Scientist: The target is NrdH-redoxin from Micrococcales, and the starting binder is a nanobody. Everything we say here about structure and binding comes from computation; none of it has been measured at the bench. Residues are numbered straight along each chain, not by an antibody scheme.

Target sequence: MWSGRRGRHTSWARAQELLGSGHAVVLWKPGCFYCERLMLQIGKDARVTWVNVWRDDAAQTRVRALNGGDELTPTVLIGEEALRNPSARELRNRLGSAEPGRAERPAQS

Starting binder, the first current lead: EVQLVESGGGLVQPGGSLRLSCAASDYTLRNYIRGWYRQAPGKGREFVAAIDDDGPDFYADSVKGRFTISRDNSKNTVYLQMNSLRAEDTAVYYCAASRSETSWDAYWGQGTQVTVSS

The predicted pose of the binder on its target:
């Protein structure tokens, strides 16, 4: 069991419902220092949700598919983009940019 | 390929100090983030602190202000200075390192026991 988490942590299934509404989903794994840093810096942001790819097979499949088979974390999904190991500043900038013009209703059918 | 050896653990009273060391066997000092995790008996492994080549060091909330991570690249070594130790800091402390540009693989030490008890 890994501990010391900030922020909202959910399954991949629940996190997918938030994509397309200006919300970001972070695919992360325990033992990843860059994931730890990002979580410390932005984990309290209500627009950001965390999915542990080692506890969710669908999330693990997704992160590998996004990265050519590699389990590169953190990988951040926001709107139609996937950001690989973004800084907290970069992620905050994208959250601000995604709000009015790219905010979409949840279209997960 | 990288081997990490921790040292400096031991028994200490509450309020005391210890300094942990983590020496790396490989001379690849660039592009590695290095740090510490800990695991108390029956609990999950917890992030403690990390130091990167180009960014500020960072700490878990539970240790911020009491622990300081540092490095001596000439010795290929990372240190964790632990001050104001508490019973809840009792754990096996693990050094870890991974490449700064990827997070695919981490190298782990075998761990060193820290026991805080009166």
């Amino acid at each position: 069991m890994w501990s010391g988490r900030r922020g909202r942590h959910t399954s991949w299934a629940r996190a997918q419902e938030l994509l397309g509404s200006g919300h970001a989903v972070v695919l992360w794994k325990p033992g990843c220092f860059y994931c730890e840093r990002l979580m410390l810096q932005i984990g309290k942001d209500a627009r950001v949700t965390w999915v542990n790819v080692w506890r969710d097979d669908a999330a693990q499949t997704r992160v590998r598919a996004l990265n050519g088979g590699d389990e590169l974390t953190p990988t951040v999904l926001i709107g139609e983009e996937a950001l690989r190991n973004p800084s907290a500043r970069e992620l905050r900038n994208r959250l601000g940019s995604a709000e009015p013009g790219r905010a979409e209703r949840p279209a997960q059918s | 390929e990288v081997q990490l050896v921790e040292s400096g653990g031991g028994l200490v009273q509450p309020g005391g100090s210890l300094r942990l060391s983590c020496a790396a066997s490989d001379y690849t000092l660039r592009n590695y983030i290095r740090g510490w995790y800990r695991q108390a008996p029956g609990k999950g492994r917890e992030f403690v602190a990390a130091i990167d080549d180009d960014g500020p060091d960072f700490y878990a909330d539970s240790v911020k202000g009491r622990f300081t991570i540092s490095r001596d690249n000439s010795k290929n070594t990372v240190y964790l200075q632990m001050n104001s130790l508490r019973a809840e800091d009792t754990a096996v402390y693990y050094c870890a390192a991974s490449r700064s540009e990827t997070s695919w693989d981490a190298y782990w030490g075998q761990g060193t026991q820290v026991t805080v008890s009166s």

Scientist: The first mutant carries serine 103 to leucine, in the binder's CDR3. Would it bind the target less well than the current lead?

Colleague: No, about as well, by prediction, so the current lead stays. Ser103 makes a backbone hydrogen bond to the target's Lys29, touches its Cys32, and uses its side chain to hydrogen-bond the backbone of its Thr73. Leu103 only grazes Lys29, while the binder's Glu101 picks up contact with the target's Leu72. Perhaps the greasier surroundings offset the lost polar contacts, but the contacts alone don't settle it.

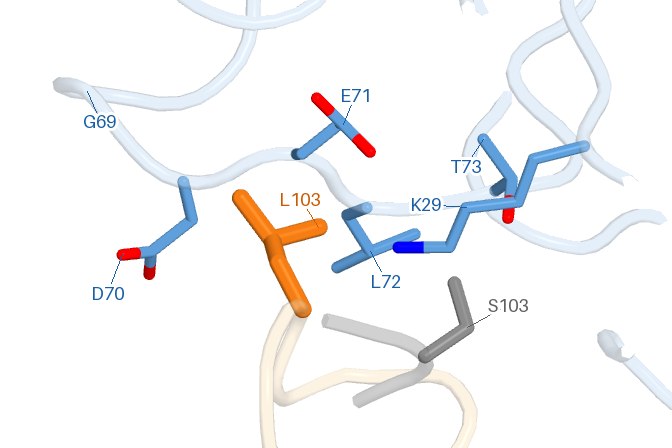
Serine 103 to leucine, with the old binder laid onto the new pose: old side chain gray, new one orange, and the target's Lys29, Gly69, Asp70, Glu71, Leu72 and Thr73 blue. These views use one predicted model apiece and draw its polar contacts as dashes; a bond that most other predictions lack is treated as absent in the text.

Scientist: Next is aspartate 52 to tryptophan, in CDR2. What happens to the predicted affinity?

Colleague: It falls, and the current lead stays. Asp52 sits lightly beside the target's Tyr34 and Arg37. Trp52 presses against both and against the target's Phe33, and the binder's Ser98 also gains contact with Phe33. In exchange, CDR3 loses Ser103's backbone hydrogen bond to the target's Lys29 and Trp104's contact with its Asp70. One likely reason for the drop is that an acid near a target arginine has been replaced by a neutral side chain.

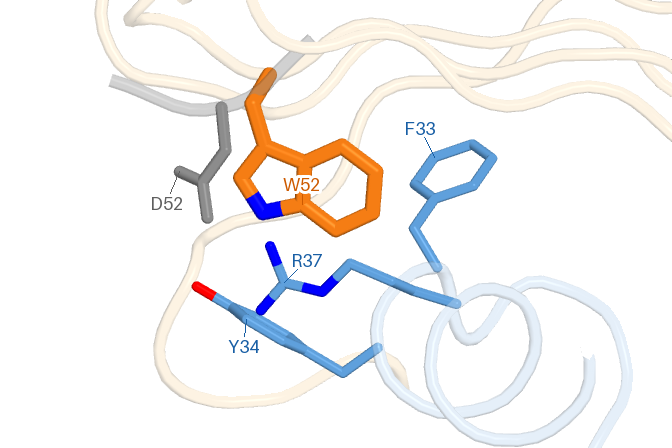
Aspartate 52 to tryptophan, beside the target's Phe33, Tyr34 and Arg37.

Scientist: Now glycine 35 to alanine, in CDR1. Does predicted binding get worse or better?

Colleague: Much worse, most likely, so the current lead is unchanged. Gly35 lies close to the target's Phe33 but makes only slight contact with it. With Ala35 the model no longer settles on a pose it trusts, so there are no new contacts to compare. The added methyl group is small, which suggests there is very little spare room here.

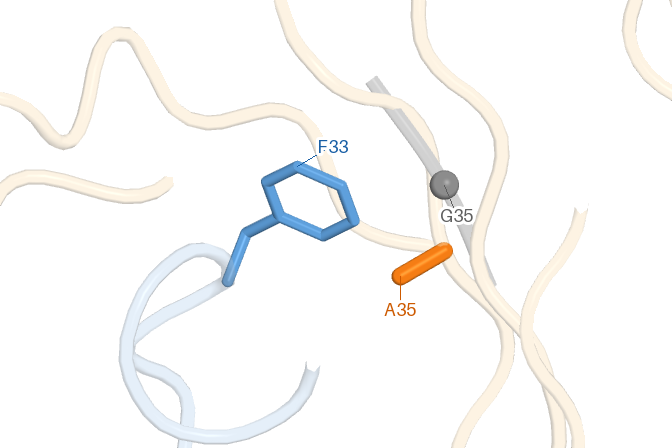
Glycine 35 to alanine, near the target's Phe33.

Scientist: At the same position, take glycine 35 to histidine. Would that mutant bind less well than the current lead?

Colleague: Yes, far less well, by prediction, and the current lead stays. Again the glycine's light touch on the target's Phe33 gives way to a complex the model can't place reliably. Histidine could in principle stack on an aromatic ring or form hydrogen bonds, but its bulk probably rules that out at this spot.

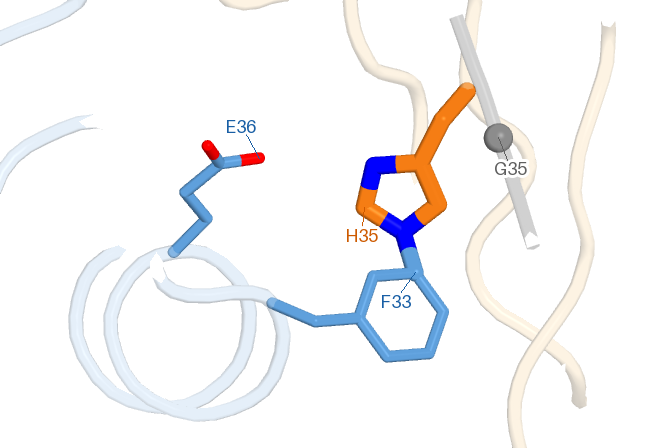
Glycine 35 to histidine, near the target's Phe33 and Glu36.

Scientist: Phenylalanine 58 to isoleucine, in CDR2. How does the predicted affinity change?

Colleague: It falls sharply, and the current lead remains. Phe58 lies against the target's Phe33, Glu36 and Arg37. Ile58 keeps only the contact with Arg37. Isoleucine is just as greasy in character but has no aromatic ring, and the loss of ring-to-ring contact with the target's Phe33 is a plausible cause.

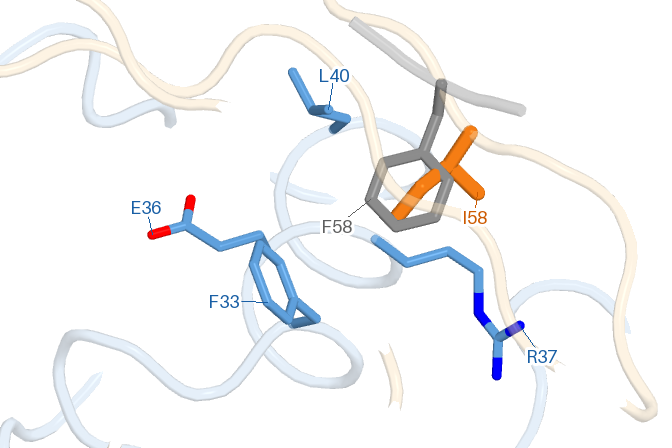
Phenylalanine 58 to isoleucine, with the target's Phe33, Glu36, Arg37 and Leu40.

Scientist: Back to CDR3, with tryptophan 104 to serine. Does predicted binding get worse or better?

Colleague: Better, most likely, and this mutant becomes the current lead. Trp104 rests on the target's Asp70; Ser104 makes no more than a glancing contact with its Lys29. So the prediction improves while a contact disappears. A large, greasy ring against a charged aspartate is a poor match, and a small polar residue may simply cost less there.

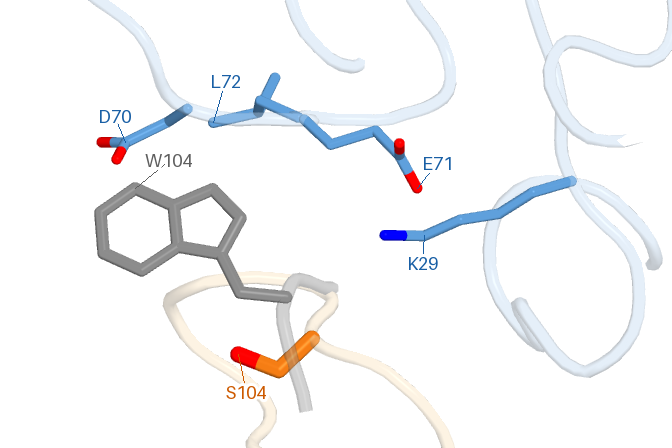
Tryptophan 104 to serine, near the target's Lys29, Asp70, Glu71 and Leu72.

Scientist: On that new lead, glycine 35 to arginine. Would the mutant bind the target less well?

Colleague: Yes, far less well, as modelled, so the serine 104 design stays the current lead. Gly35 still only brushes the target's Phe33, and Arg35 leaves the model without a dependable pose. Arginine is long and charged, and size looks like the simplest explanation, since alanine and histidine fared equally badly in the previous lead.

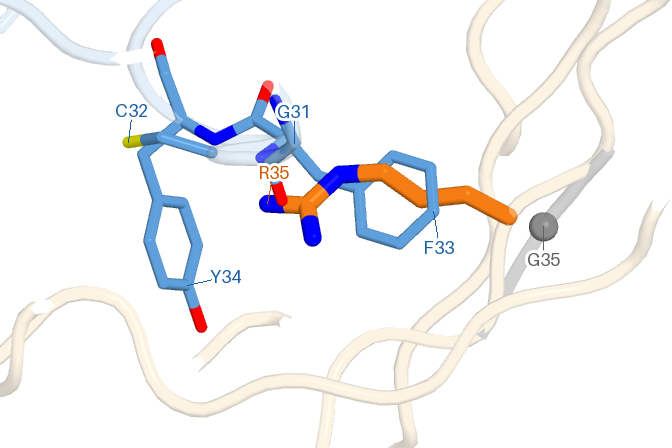
Glycine 35 to arginine, with the variant laid onto the earlier design's pose, near the target's Gly31, Cys32, Phe33 and Tyr34.

Scientist: Phenylalanine 58 to tyrosine keeps the ring and adds a hydroxyl. What does that do to the predicted affinity?

Colleague: It falls, though not as steeply as with isoleucine, and the current lead stays. In this lead Phe58 touches the target's Phe33 and Arg37. Tyr58 hydrogen-bonds to the backbone of Phe33 and sits against Arg37 and Leu40, but it no longer packs against Phe33 itself. The binder's Asp52 also loses its hydrogen bond to the target's Tyr34. The polar hydroxyl seems a poor trade for greasy contact here.

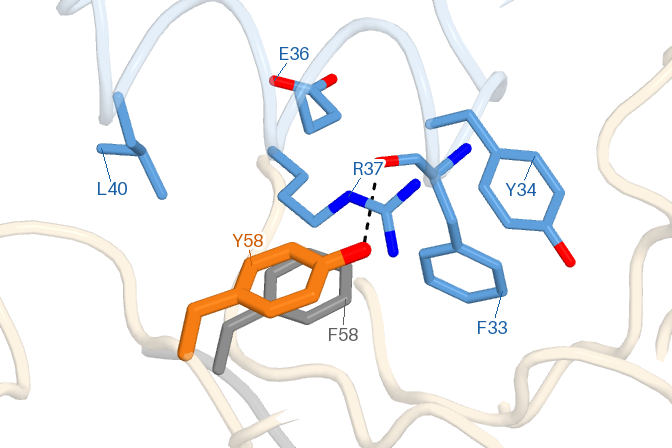
Phenylalanine 58 to tyrosine, with the target's Phe33, Tyr34, Glu36, Arg37 and Leu40.

Scientist: Isoleucine 33 to leucine, in CDR1, is about as mild as a change gets. Is predicted binding worse or better?

Colleague: Worse, most likely, and the current lead stays. Ile33 packs against the target's Phe33 and Tyr34, and Leu33 touches the same two residues, so the contacts don't explain the drop. The two side chains are equal in size and greasiness but branch differently, so shape may be what matters.

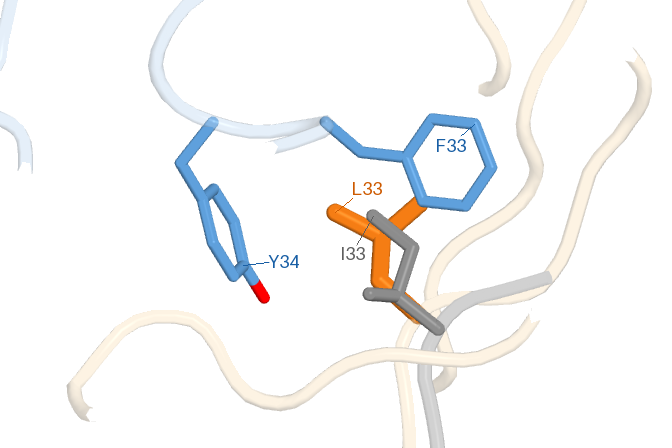
Isoleucine 33 to leucine, against the target's Phe33 and Tyr34.

Scientist: Alanine 96 to isoleucine, in CDR3. Would it bind less well than the current lead?

Colleague: Yes, far less well, by prediction, and the current lead holds. Both Ala96 and Ile96 touch the target's Phe33, but the surroundings shift. The binder's Tyr37 gains a hydrogen bond to the backbone of the target's Gly31, and Phe58 gains contact with its Glu36 and Leu40. Against that, Gly44 loses a backbone hydrogen bond to the target's Ser3, Phe47 loses its contact with Leu40, and Asp52 loses its hydrogen bond to Tyr34. The extra bulk probably forces that rearrangement.

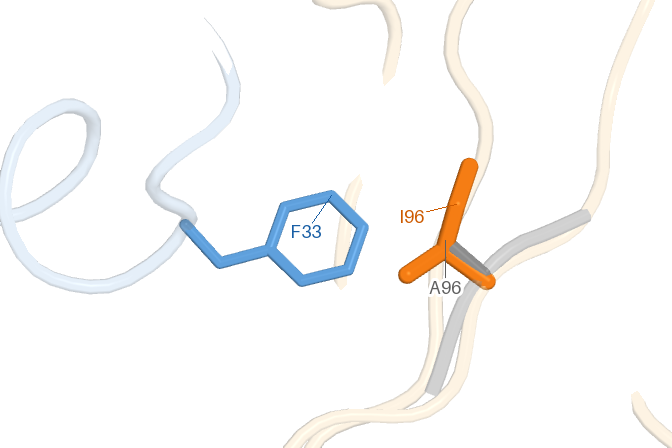
Alanine 96 to isoleucine, with the old binder laid onto the new pose, against the target's Phe33.

Scientist: Position 58 once more, phenylalanine to methionine. Describe the change in predicted affinity.

Colleague: A large fall, so the current lead is untouched. Phe58 packs against the target's Phe33 and Arg37; Met58 reaches Arg37 and Leu40 but leaves Phe33. Elsewhere, the binder's Tyr37 loses contact with the target's Glu36, and Gly44 and Arg45 each lose backbone hydrogen bonding with its Ser3. Methionine is greasy and flexible but not aromatic, which may be why it can't stand in for phenylalanine.

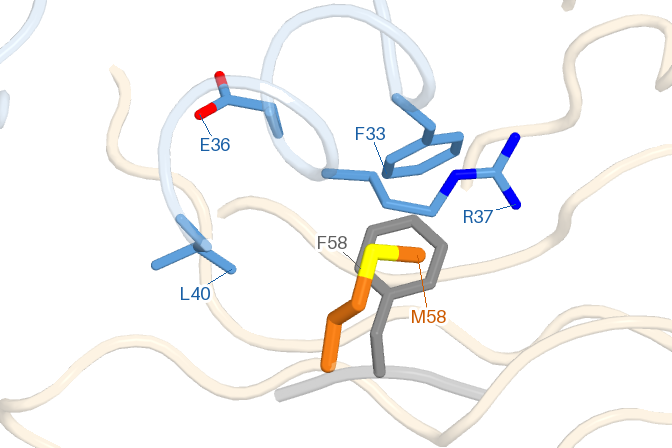
Phenylalanine 58 to methionine, with the target's Phe33, Glu36, Arg37 and Leu40.

Scientist: Alanine 96 to valine is a smaller step than isoleucine. Worse or better, by prediction?

Colleague: Worse, most likely, though less severely than isoleucine, and the current lead stays. Val96 keeps the contact with the target's Phe33. The binder's Tyr37 and Ser98 both gain hydrogen bonds to the backbone of the target's Gly31, and Ser98 also touches Phe33. Those gains look helpful, so the contacts don't account for the result. Side-chain size is the likeliest culprit, given that the bulkier isoleucine does worse still.

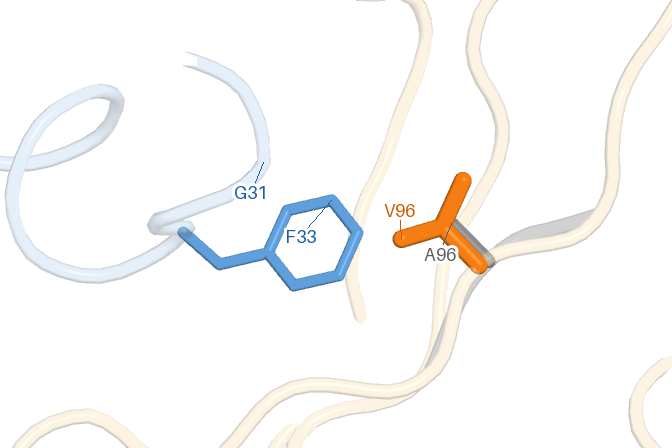
Alanine 96 to valine, near the target's Gly31 and Phe33.

Scientist: Isoleucine 33 to tryptophan would put a large ring near two target aromatics. Does it bind less well than the current lead?

Colleague: Yes, far less well, as computed, and the current lead stays. Ile33's contacts with the target's Phe33 and Tyr34 can't be compared with anything, because the model finds no pose it trusts for Trp33. The ring is probably too big for the space that isoleucine fills.

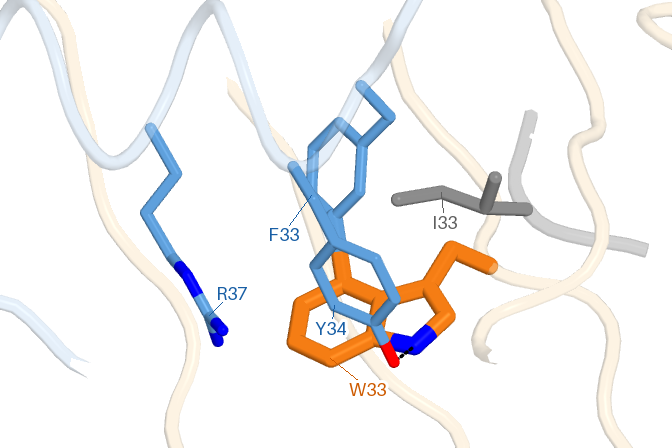
Isoleucine 33 to tryptophan, near the target's Phe33, Tyr34 and Arg37.

Scientist: And isoleucine 33 to lysine? What happens to the predicted affinity?

Colleague: It drops steeply, and the current lead remains. Lys33 still touches the target's Phe33 and Tyr34. Nearby, the binder's Tyr37 gains a hydrogen bond to the backbone of the target's Gly31, Asp52 gains contact with its Arg37, and Phe58 gains contact with its Glu36, while Asp52 loses its hydrogen bond to Tyr34. A positive charge set among aromatic side chains in place of a greasy group is the probable cost.

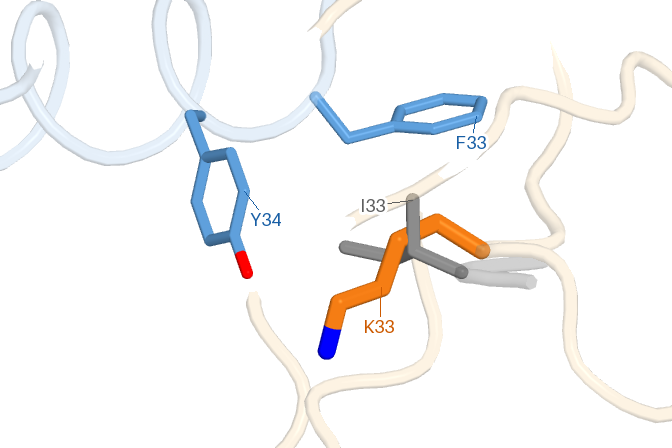
Isoleucine 33 to lysine, against the target's Phe33 and Tyr34.

Scientist: Next door in CDR1, arginine 34 to methionine. Is predicted binding worse or better?

Colleague: Better, most likely, and this mutant takes over as the current lead, keeping serine 104. Both Arg34 and Met34 only skim the target's Phe33, so the contacts don't explain the gain. It may be that the arginine's charge had no partner there and is better removed.

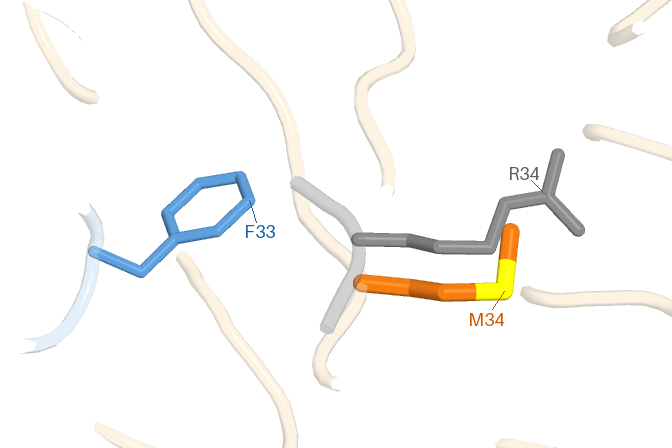
Arginine 34 to methionine, near the target's Phe33.

Scientist: Tyrosine 59 to phenylalanine, in CDR2. Does this mutant bind less well than the current lead?

Colleague: No, about as well, by prediction, so the current lead stays. Tyr59 and Phe59 both lie at the edge, barely reaching the target's Leu40. The hydroxyl that is removed seems to do little for binding.

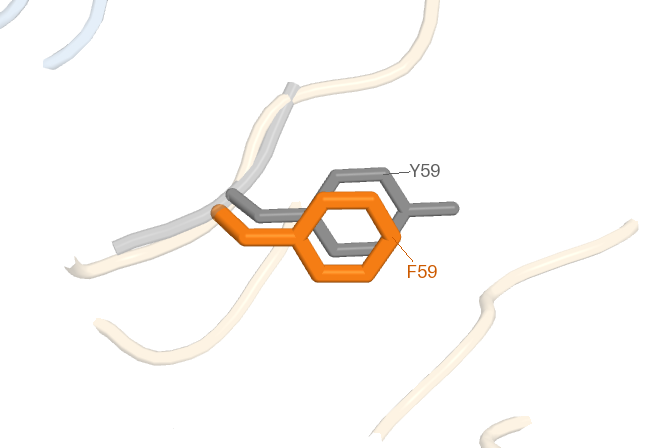
Tyrosine 59 to phenylalanine, with no target residue close enough to be drawn.

Scientist: Which design comes out on top overall?

Colleague: The one with arginine 34 to methionine and tryptophan 104 to serine. Its predicted binding is far better than the starting design's, and its modelled interface is confident.

Final sequence: EVQLVESGGGLVQPGGSLRLSCAASDYTLRNYIMGWYRQAPGKGREFVAAIDDDGPDFYADSVKGRFTISRDNSKNTVYLQMNSLRAEDTAVYYCAASRSETSSDAYWGQGTQVTVSS

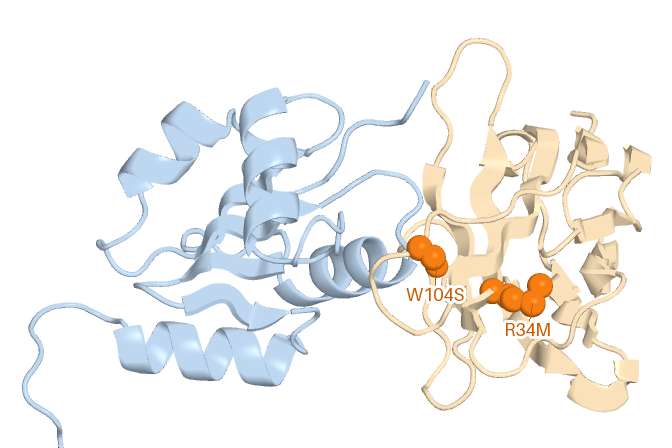
The whole final complex, target in pale blue and binder in pale orange, with the side chains that differ from the start shown as orange spheres.

Scientist: So what does this target want from a binder?

Colleague: The predictions favor a snug, mostly greasy surface around the target's Phe33, with polar contacts at its rim. Position 58 wants phenylalanine: isoleucine, methionine and tyrosine all lose the packing on the target's Phe33, and all are predicted to bind less well. Position 33 wants isoleucine, since leucine is worse and lysine and tryptophan far worse. Position 96 wants alanine, with predicted binding falling further as the side chain grows. Position 35 wants glycine; nothing larger that was tried gives a trustworthy pose.

Scientist: And the polar side?

Colleague: Keep aspartate at 52. In the final model it hydrogen-bonds to the target's Tyr34 and pairs with the positive charge of its Arg37, though only tryptophan was tried in its place. The framework contributes too: Tyr37, Phe47 and Trp108 pack on the target, Arg45 hydrogen-bonds through its backbone to Met1 and Ser3, and Asp61 pairs with Arg6. None of those was varied, so their importance is inferred from contacts alone.

Scientist: Where is there freedom, and what should be avoided?

Colleague: Positions 103 and 59 each tolerate the one change tried. At 104 the predictions favor serine over tryptophan, and at 34 methionine over arginine, even though neither gain comes with new contacts at the changed residue. What to avoid is added bulk at 35 or 96, a charge at 33, and any swap at 58 that gives up the aromatic packing on the target's Phe33. More contacts don't guarantee a better prediction, either: tryptophan 52 and valine 96 both gain some and still do worse.